The binder covered a patch of helices and adjoining loops on the FAD assembly factor SdhE from Alphaproteobacteria, where an acidic stretch lay between a basic segment and a small hydrophobic surface. The structures were computed rather than measured, as was every judgement of whether a mutation strengthened, weakened or preserved binding.

The target sequence was: MTNKEILKKQIIYRSTHRGTKEMDLLLGNFVKKNIGKFTDSELKDLENLLEIDDEILLKWFFGKNNKNLVPLSKISKMFKEFKS

The starting binder, a nanobody of 123 residues, was: EVQLLESGGGEVQPGGSLRLSCAASGFAISDRPTSWYRQAPGKQREWVSTILRGGITFYAESVKGRFTISRDNAKNTLYLQMSSLRAEDTAVYYCATVMILYGGGYGNRPKYWGQGTLVTVKP

The predicted pose of the binder on its target:
């Protein structure tokens, strides 16, 4: 197993074991569906997204007036549009 | 043992500036996301700003453009530079960080908190 494959498995684990049921499902499903195609730069953006508290992510994801609350990246844009 | 100790609070006039410090021990400040929160009298604690492990920063809308979060890894210290202070910024300010989970992940909300430092913006 390559170092990149090990990293992807760790990211999948982190995205599904956050402790908030809604975010485990939402972010976990997004990551599982898309992680196979991510570049090293996109994986770094994803790691940064995963460091953000679930309360902040939920407020940003579902809030109409919070577009700039979370740092902007290709990954955050993809996640915001997931299942929409 | 993870410990956080805030300092630098005080009284300031509207439009003034203060710099808060948060000395960390028991972990390297660069190894976890770290945040500032505040609690005004009679209100719930609210998030102010976060710096991620890689140095990316972001802010609550109410403080964006006026506050700057930073850190000094050599001193193991988190900072909040506050400017253009307003009466509504009066609060106890807390620094906070997350628990590291087995497997190398981070808790999804702050677990460790300092005791706070009071900022009073005079009317």
């Amino acid at each position: 197993m390559t170092n990149k494959e090990i990293l992807k498995k760790q990211i999948i684990y982190r995205s599904t074991h956050r402790g908030t049921k809604e975010m485990d499902l939402l972010l976990g499903n997004f990551v599982k569906k898309n992680i196979g195609k991510f570049t090293d730069s996109e994986l770094k953006d994803l790691e940064n997204l995963l460091e953000i508290d679930d309360e902040i992510l939920l407020k940003w994801f579902f809030g109409k007036n919070n577009k700039n609350l979370v740092p902007l990246s290709k990954i955050s844009k993809m996640f915001k549009e997931f299942k929409s | 043992e993870v410990q956080l100790l805030e300092s630098g609070g005080g009284e300031v006039q509207p439009g003034g500036s203060l710099r808060l410090s948060c000395a960390a021990s028991g972990f390297a400040i660069s190894d976890r996301p770290t945040s500032w929160y505040r609690q005004a009298p009679g209100k719930q604690r609210e998030w102010v700003s976060t710096i991620l492990r890689g140095g990316i920063t972001f802010y609550a809308e109410s403080v964006k453009g006026r506050f700057t979060i930073s850190r000094d890894n050599a001193k193991n210290t988190l900072y909040l530079q506050m400017s253009s202070l307003r009466a509504e910024d009066t609060a106890v300010y807390y620094c906070a960080t997350v628990m590291i989970l087995y497997g190398g992940g981070y808790g999804n909300r702050p677990k460790y908190w300092g005791q706070g430092t009071l900022v009073t913006v005079k009317p």

Residues were numbered sequentially along each chain. In the binder's CDR2, Leu52 lay against target Asn48 and Glu51, Arg53 formed a salt bridge with Glu51, and Phe58 rested on target Ile52, Ile56 and Pro71. In CDR3, Asn108 hydrogen-bonded to target Arg18, Thr20 and Asp54. Each variant was made from the best design so far, the baseline, and compared with it.

According to the prediction, F58Y/N108H made the binder worse at holding the target. Tyr58 kept the hydrophobic contacts of Phe58, whereas His108 still engaged target Arg18 but gave up the hydrogen bonds to Thr20 and Asp54. The effects of the two mutations could not be separated.

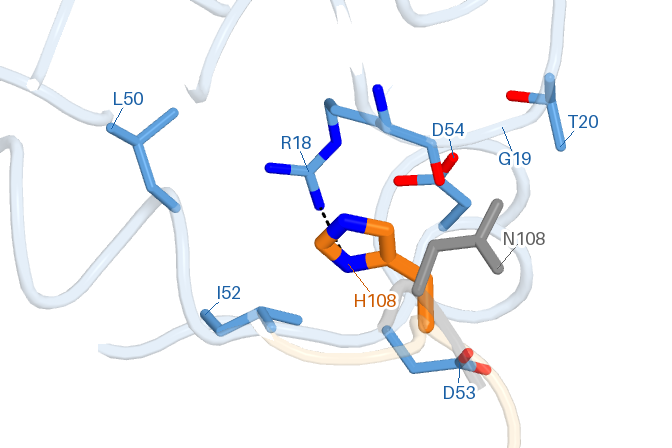
N108H is shown near target Arg18, Thr20 and Asp54, with the old side chain gray, the new one orange and the target blue. The close-ups each come from a single predicted structure, whose polar contacts are dashed; the text follows the consensus of the predictions, so the two can differ.

The G104Q/N108Y variant was modelled as binding about as tightly as the baseline and was not kept. Gln104 in CDR3 only grazed target Tyr13, Tyr108 lost the asparagine's hydrogen bonds, and framework Tyr37 lost its bond to target Asp53. The contacts did not explain this tolerance.

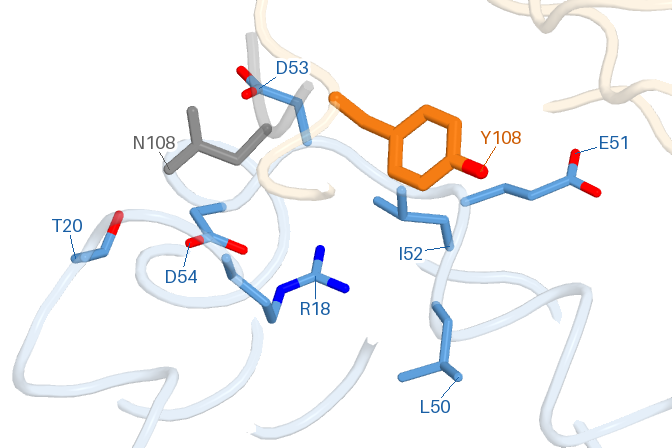
N108Y is shown near target Arg18, Asp53 and Asp54.

In the computed comparison, P33Y/G104E seemed to hurt binding severely. Pro33 in CDR1 had brushed target Glu51, and Gly104 target Arg14, but the variant could not be placed reliably. A tyrosine may have been too bulky for the proline's position.

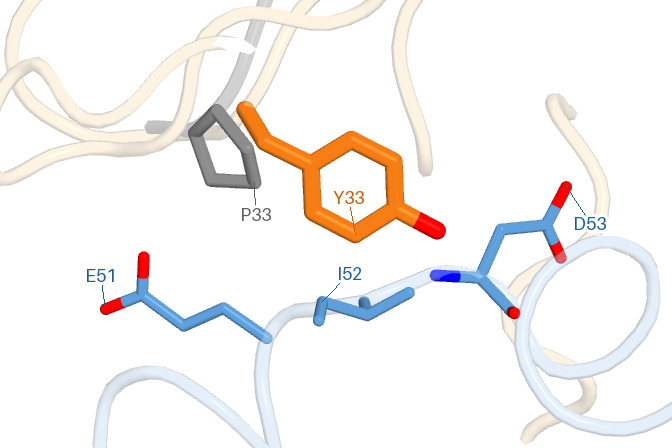
P33Y is shown beside target Glu51, Ile52 and Asp53.

With G54S/Y102R, the binder was expected to bind more tightly, and both mutations entered the baseline. Ser54 in CDR2 hydrogen-bonded to target Asn48, where glycine had made no lasting contact. In CDR3, Arg102 lost the tyrosine's faint contact with target Tyr13. The new bond was the more visible explanation, although neither mutation was tested alone.

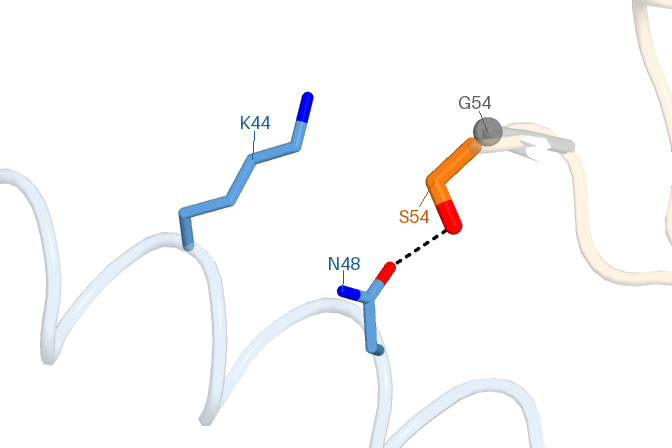
G54S is shown near target Lys44 and Asn48.

The prediction was that L52Y/P110N left the binder far worse at holding the target. No dependable binding mode emerged. Leu52 had fitted against target Asn48 and Glu51, whereas Pro110 in CDR3 had only skimmed Asp53, so crowding by the tyrosine ring was a plausible cause.

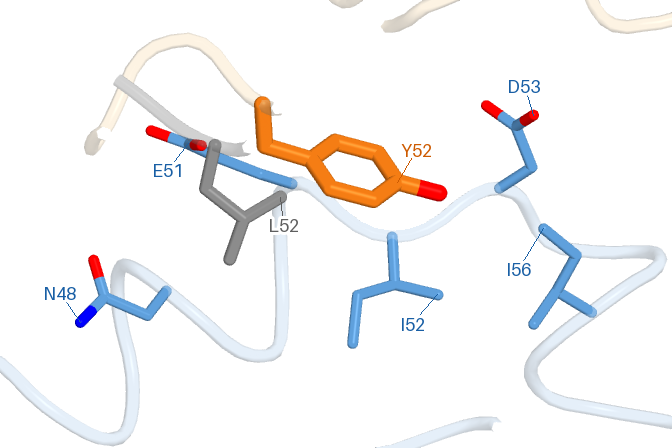
L52Y is shown with target Asn48, Glu51 and Ile52.

The G107N/N108H variant was predicted to bind less tightly than the baseline. Asn107 in CDR3, like the glycine before it, found no stable partner. His108 bonded to target Arg18 and the backbone of His17 but no longer reached Asp54, and binder Tyr37 lost its bond to Asp53.

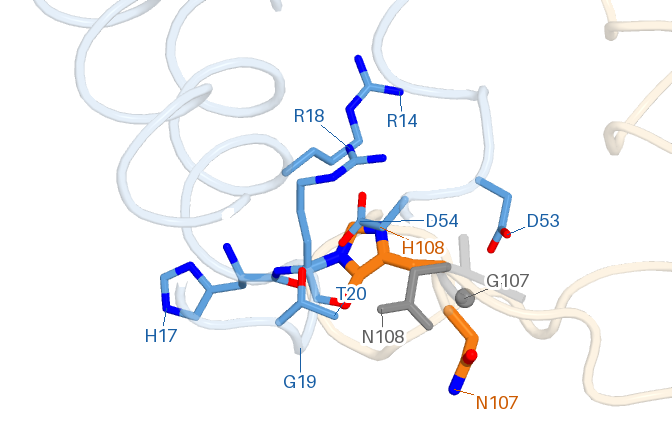
G107N/N108H is shown near target His17, Arg18 and Asp54.

Y59I/R102L appeared to hurt modelled binding. Ile59 in CDR2 lost the tyrosine's light contact with target Leu69, while Leu102 just reached Tyr13. Framework Lys64 also lost its hydrogen bond to the backbone of target Asn68, but these peripheral changes offered no clear explanation.

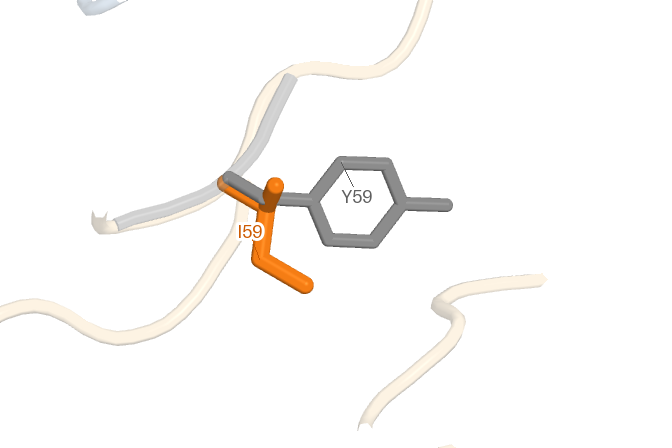
Y59I is shown with no target residue near enough to be drawn.

With F58L/N108G, the binder was expected to bind about as tightly, and the baseline stood. Leu58 retained target Ile52 and Pro71 but not Ile56, and Gly108 made backbone hydrogen bonds to target Arg18 and Asp54, suggesting that the main chain could do much of the work there. Binder Pro110 settled against Asp53, while binder Ile56 and Lys64 let go of Pro71 and Asn68, respectively.

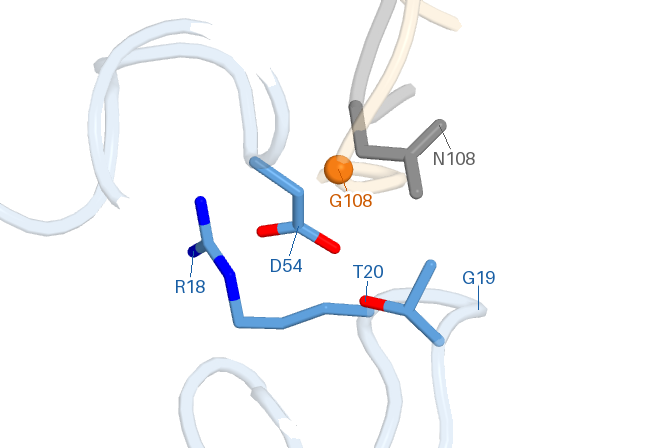
N108G is shown with target Arg18, Gly19, Thr20 and Asp54.

According to the prediction, P33K/L101H greatly weakened the binder's hold. Pro33 had rested against target Glu51 in this baseline, whereas Leu101 in CDR3 had no regular partner. The variant's placement was uncertain, but a long lysine may have fitted poorly despite the acidic surroundings.

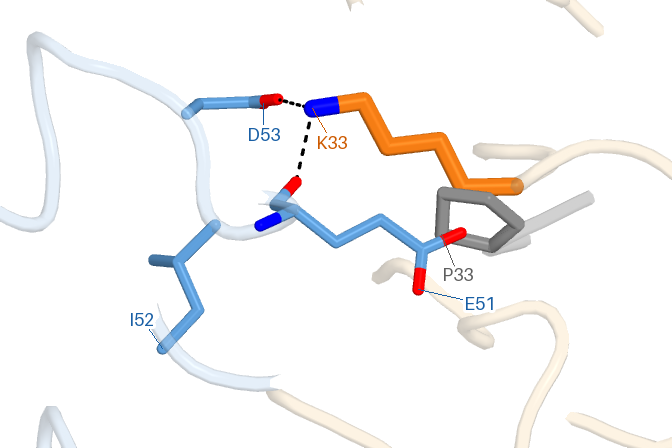
P33K is shown beside target Glu51, Ile52 and Asp53.

The F58W/N108H variant was modelled as binding far less tightly than the baseline. It gave no trustworthy complex. Tryptophan may have overfilled the site on target Ile52, Ile56 and Pro71, compounding any cost of placing histidine between Arg18 and Asp54.

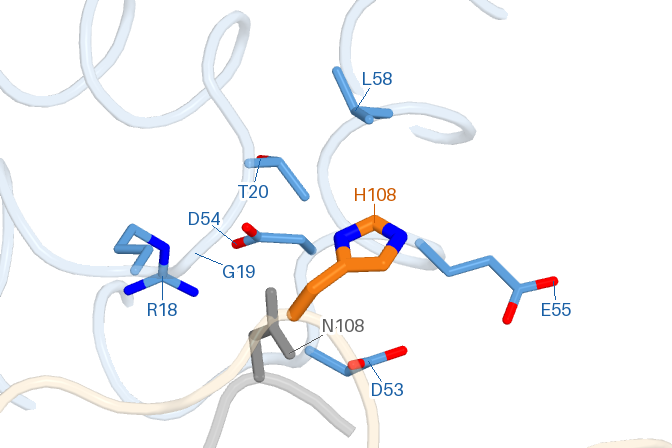
N108H is shown near target Arg18, Asp53 and Asp54.

Computationally, L52R/R109Y seemed very damaging to binding. The binder's position was left unresolved. Arg109 in CDR3 had been only marginally in contact with target Asp53, so suspicion fell on the exchange of a compact leucine, seated against Asn48 and Glu51, for a long, charged side chain.

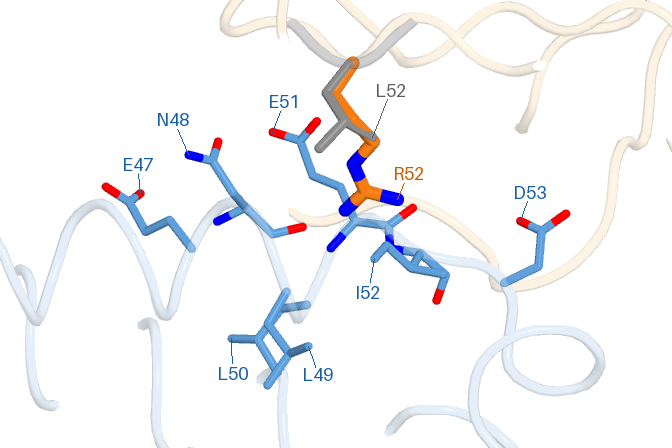
L52R is shown near target Asn48 and Glu51, with the variant laid onto the earlier design's pose.

With R53N/R102V, the binder was expected to bind much more weakly. Asn53 kept the packing and backbone hydrogen bond to target Glu51 but could not form the salt bridge, and position 102 stayed out of contact. The arginine's charge therefore appeared valuable despite the nearby positive charge of target Arg14.

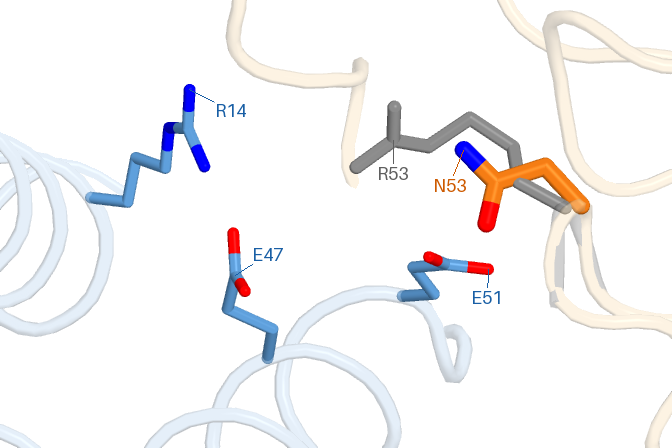
R53N is shown with target Arg14, Glu47 and Glu51.

I56E/R109L was predicted to make the binder much worse at holding the target. No credible pose was found. Binder Ile56 had leaned on target Pro71, a nonpolar contact for which a carboxylate was probably ill suited, and Leu109 removed a positive charge near target Asp53.

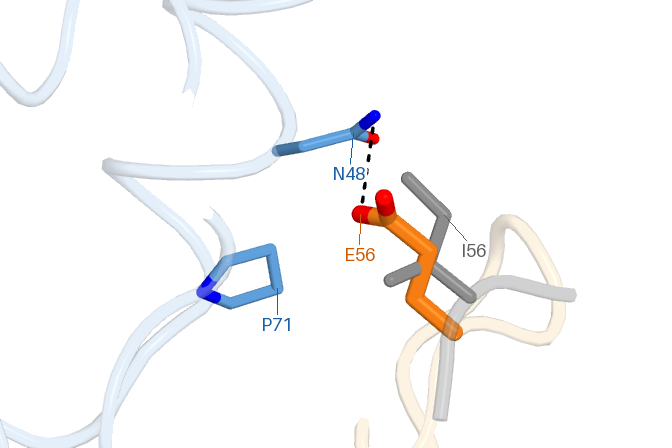
I56E is shown near target Asn48 and Pro71.

The R53N/G104D variant was computed to bind far less tightly than the baseline. Asn53 gained a hydrogen bond to target Glu51, but the salt bridge was again absent. Asp104 lost the glycine's glancing contact with target Arg14, and binder Asn108 lost its main-chain bond to Asp54. The shared R53N pointed again to the importance of charge.

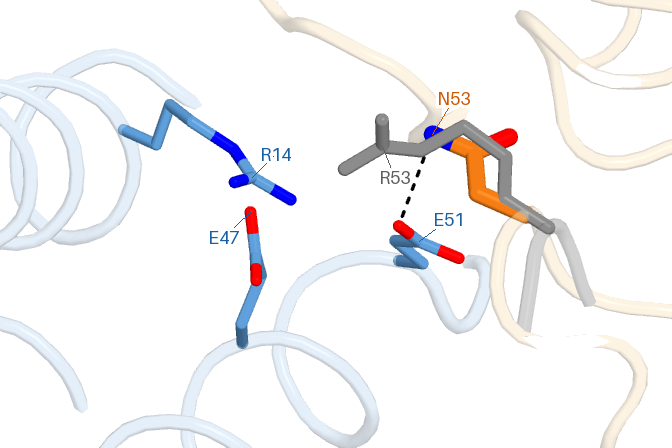
R53N is shown beside target Arg14, Glu47 and Glu51.

G107W/P110H seemed to help predicted binding, and both mutations were carried forward. Where glycine had offered no side chain, Trp107 spread across target His17, Arg18 and Gly19, while His110 made no persistent contact. Binder Asn108 rearranged its bonds to Arg18 and Asp54 and came against Asp53. The broad indole ring covering the target loop was the likeliest source of the gain.

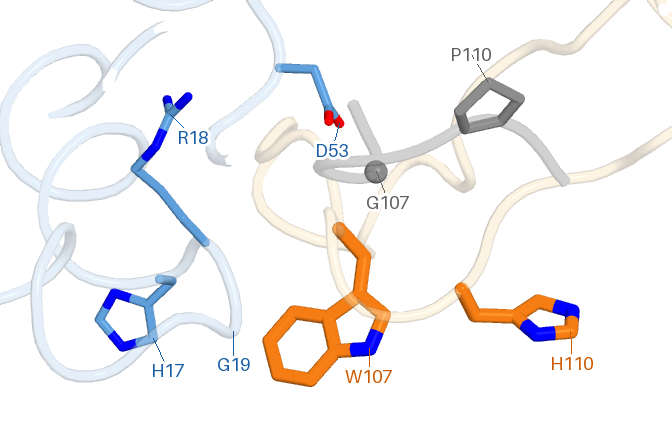
G107W/P110H is shown with target His17, Arg18, Gly19 and Asp53.

With P33Y/S54D, the binder was expected to bind far less tightly. The complex could not be modelled with confidence. Tyrosine may again have crowded target Glu51, while aspartate replaced the serine bonded to Asn48 and brought negative charge toward an acidic surface.

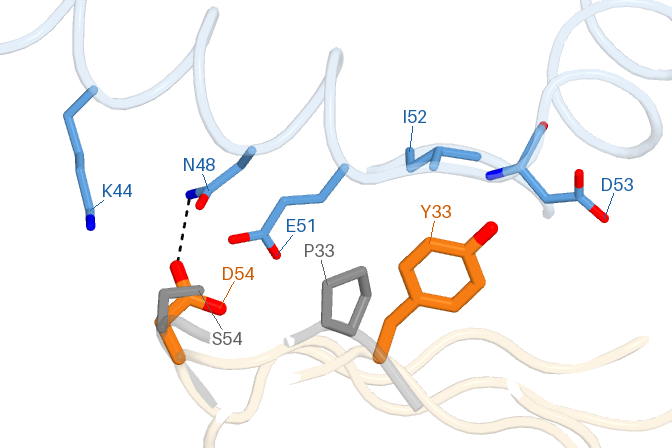
P33Y/S54D is shown near target Asn48 and Glu51.

According to the prediction, F58L/R109K made the binder better at holding the target, and it became the baseline. Leu58 touched target Ile52 and Pro71 but no longer Ile56, and Lys109 lay on Gly19 as the arginine had. Binder Ile56 parted from Pro71, and Lys64 from Asn68. These losses did not account for the improvement.

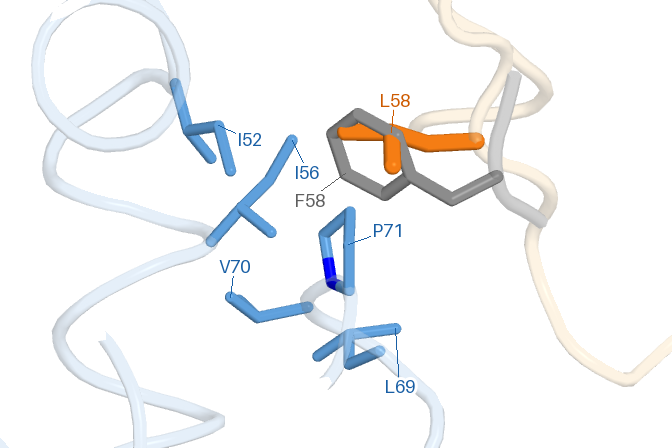
F58L is shown with target Ile52, Ile56 and Pro71.

The R53K/N108K variant was modelled as binding much less tightly than the baseline. Although still positive, Lys53 lost the arginine's salt bridges to target Glu47 and Glu51, and Lys108 disengaged from Arg18 and Asp54. The binder shifted, drawing its Tyr106 off Glu51 and its Trp107 off Arg18, and bringing its Lys109 near the like charge of Arg18.

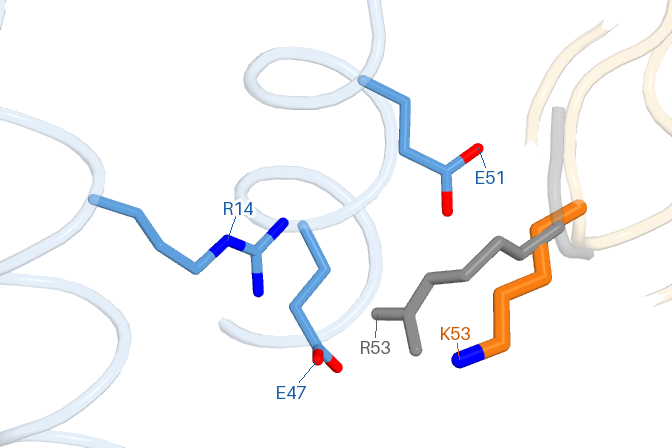
R53K is shown with target Arg14, Glu47 and Glu51.

In the calculation, W107G/N108T seemed to hurt binding greatly. Gly107 gave up the packing across target His17, Arg18 and Gly19, and Thr108 touched Asp54 without the asparagine's hydrogen bonds. This supported a role for the tryptophan without isolating it.

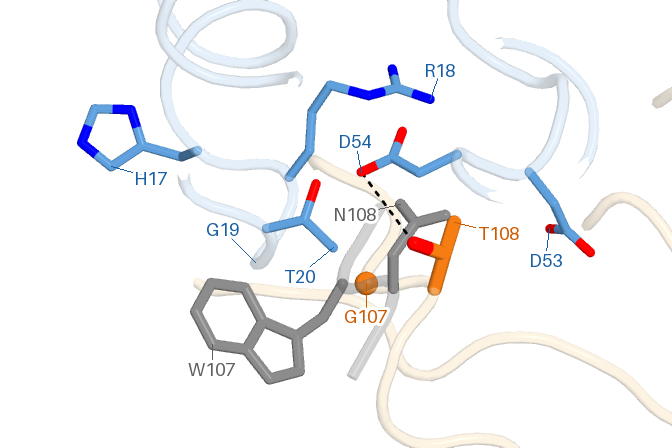
W107G/N108T is shown near target His17, Arg18, Gly19 and Asp54.

The best design overall carried G54S/F58L/Y102R/G107W/R109K/P110H and was predicted to bind far better than the starting nanobody, with a confidently modelled interface. Its sequence was: EVQLLESGGGEVQPGGSLRLSCAASGFAISDRPTSWYRQAPGKQREWVSTILRSGITLYAESVKGRFTISRDNAKNTLYLQMSSLRAEDTAVYYCATVMILRGGGYWNKHKYWGQGTLVTVKP

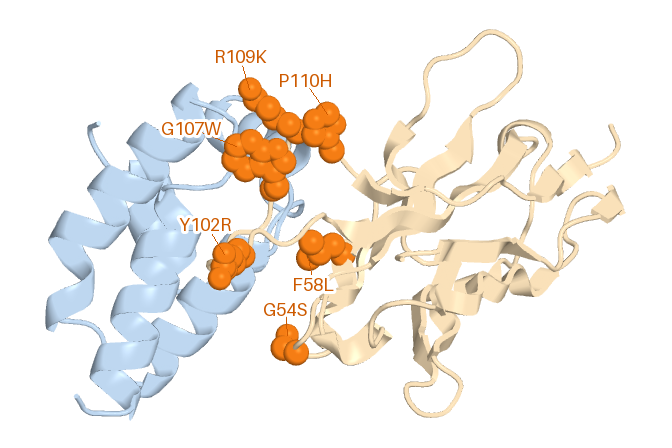
The whole final complex is shown with the target pale blue, the binder pale orange and the side chains that differ from the start as orange spheres.

Taken together, the predictions favored a binder that held the target's acidic stretch with CDR2 and its basic loop with CDR3, although the paired mutations left each individual preference an inference. In CDR2, they favored Arg53 for salt bridges to target Glu47 and Glu51, a small hydrogen-bonding serine at 54 facing Asn48, and moderately sized hydrophobic residues at 52, 56 and 58 to cover target Asn48, Ile52 and Pro71. In CDR3, they favored a broad aromatic residue at 107 over target His17 to Gly19. Asparagine at 108 bridged target Arg18 and Asp54, though glycine and tyrosine were tolerated in earlier baselines. Around this core, binder Pro33 and Tyr106 lay against Glu51, Trp47 against target Ile56, and Tyr37 and Lys111 engaged Asp53.

The predictions disfavored variants with long or bulky replacements at binder positions 33 and 52, larger aromatics at 58, acidic residues at 54 or 56, or histidine at 108. They also argued against giving up Trp107 or Arg53, even when the arginine's replacement was a lysine of the same charge.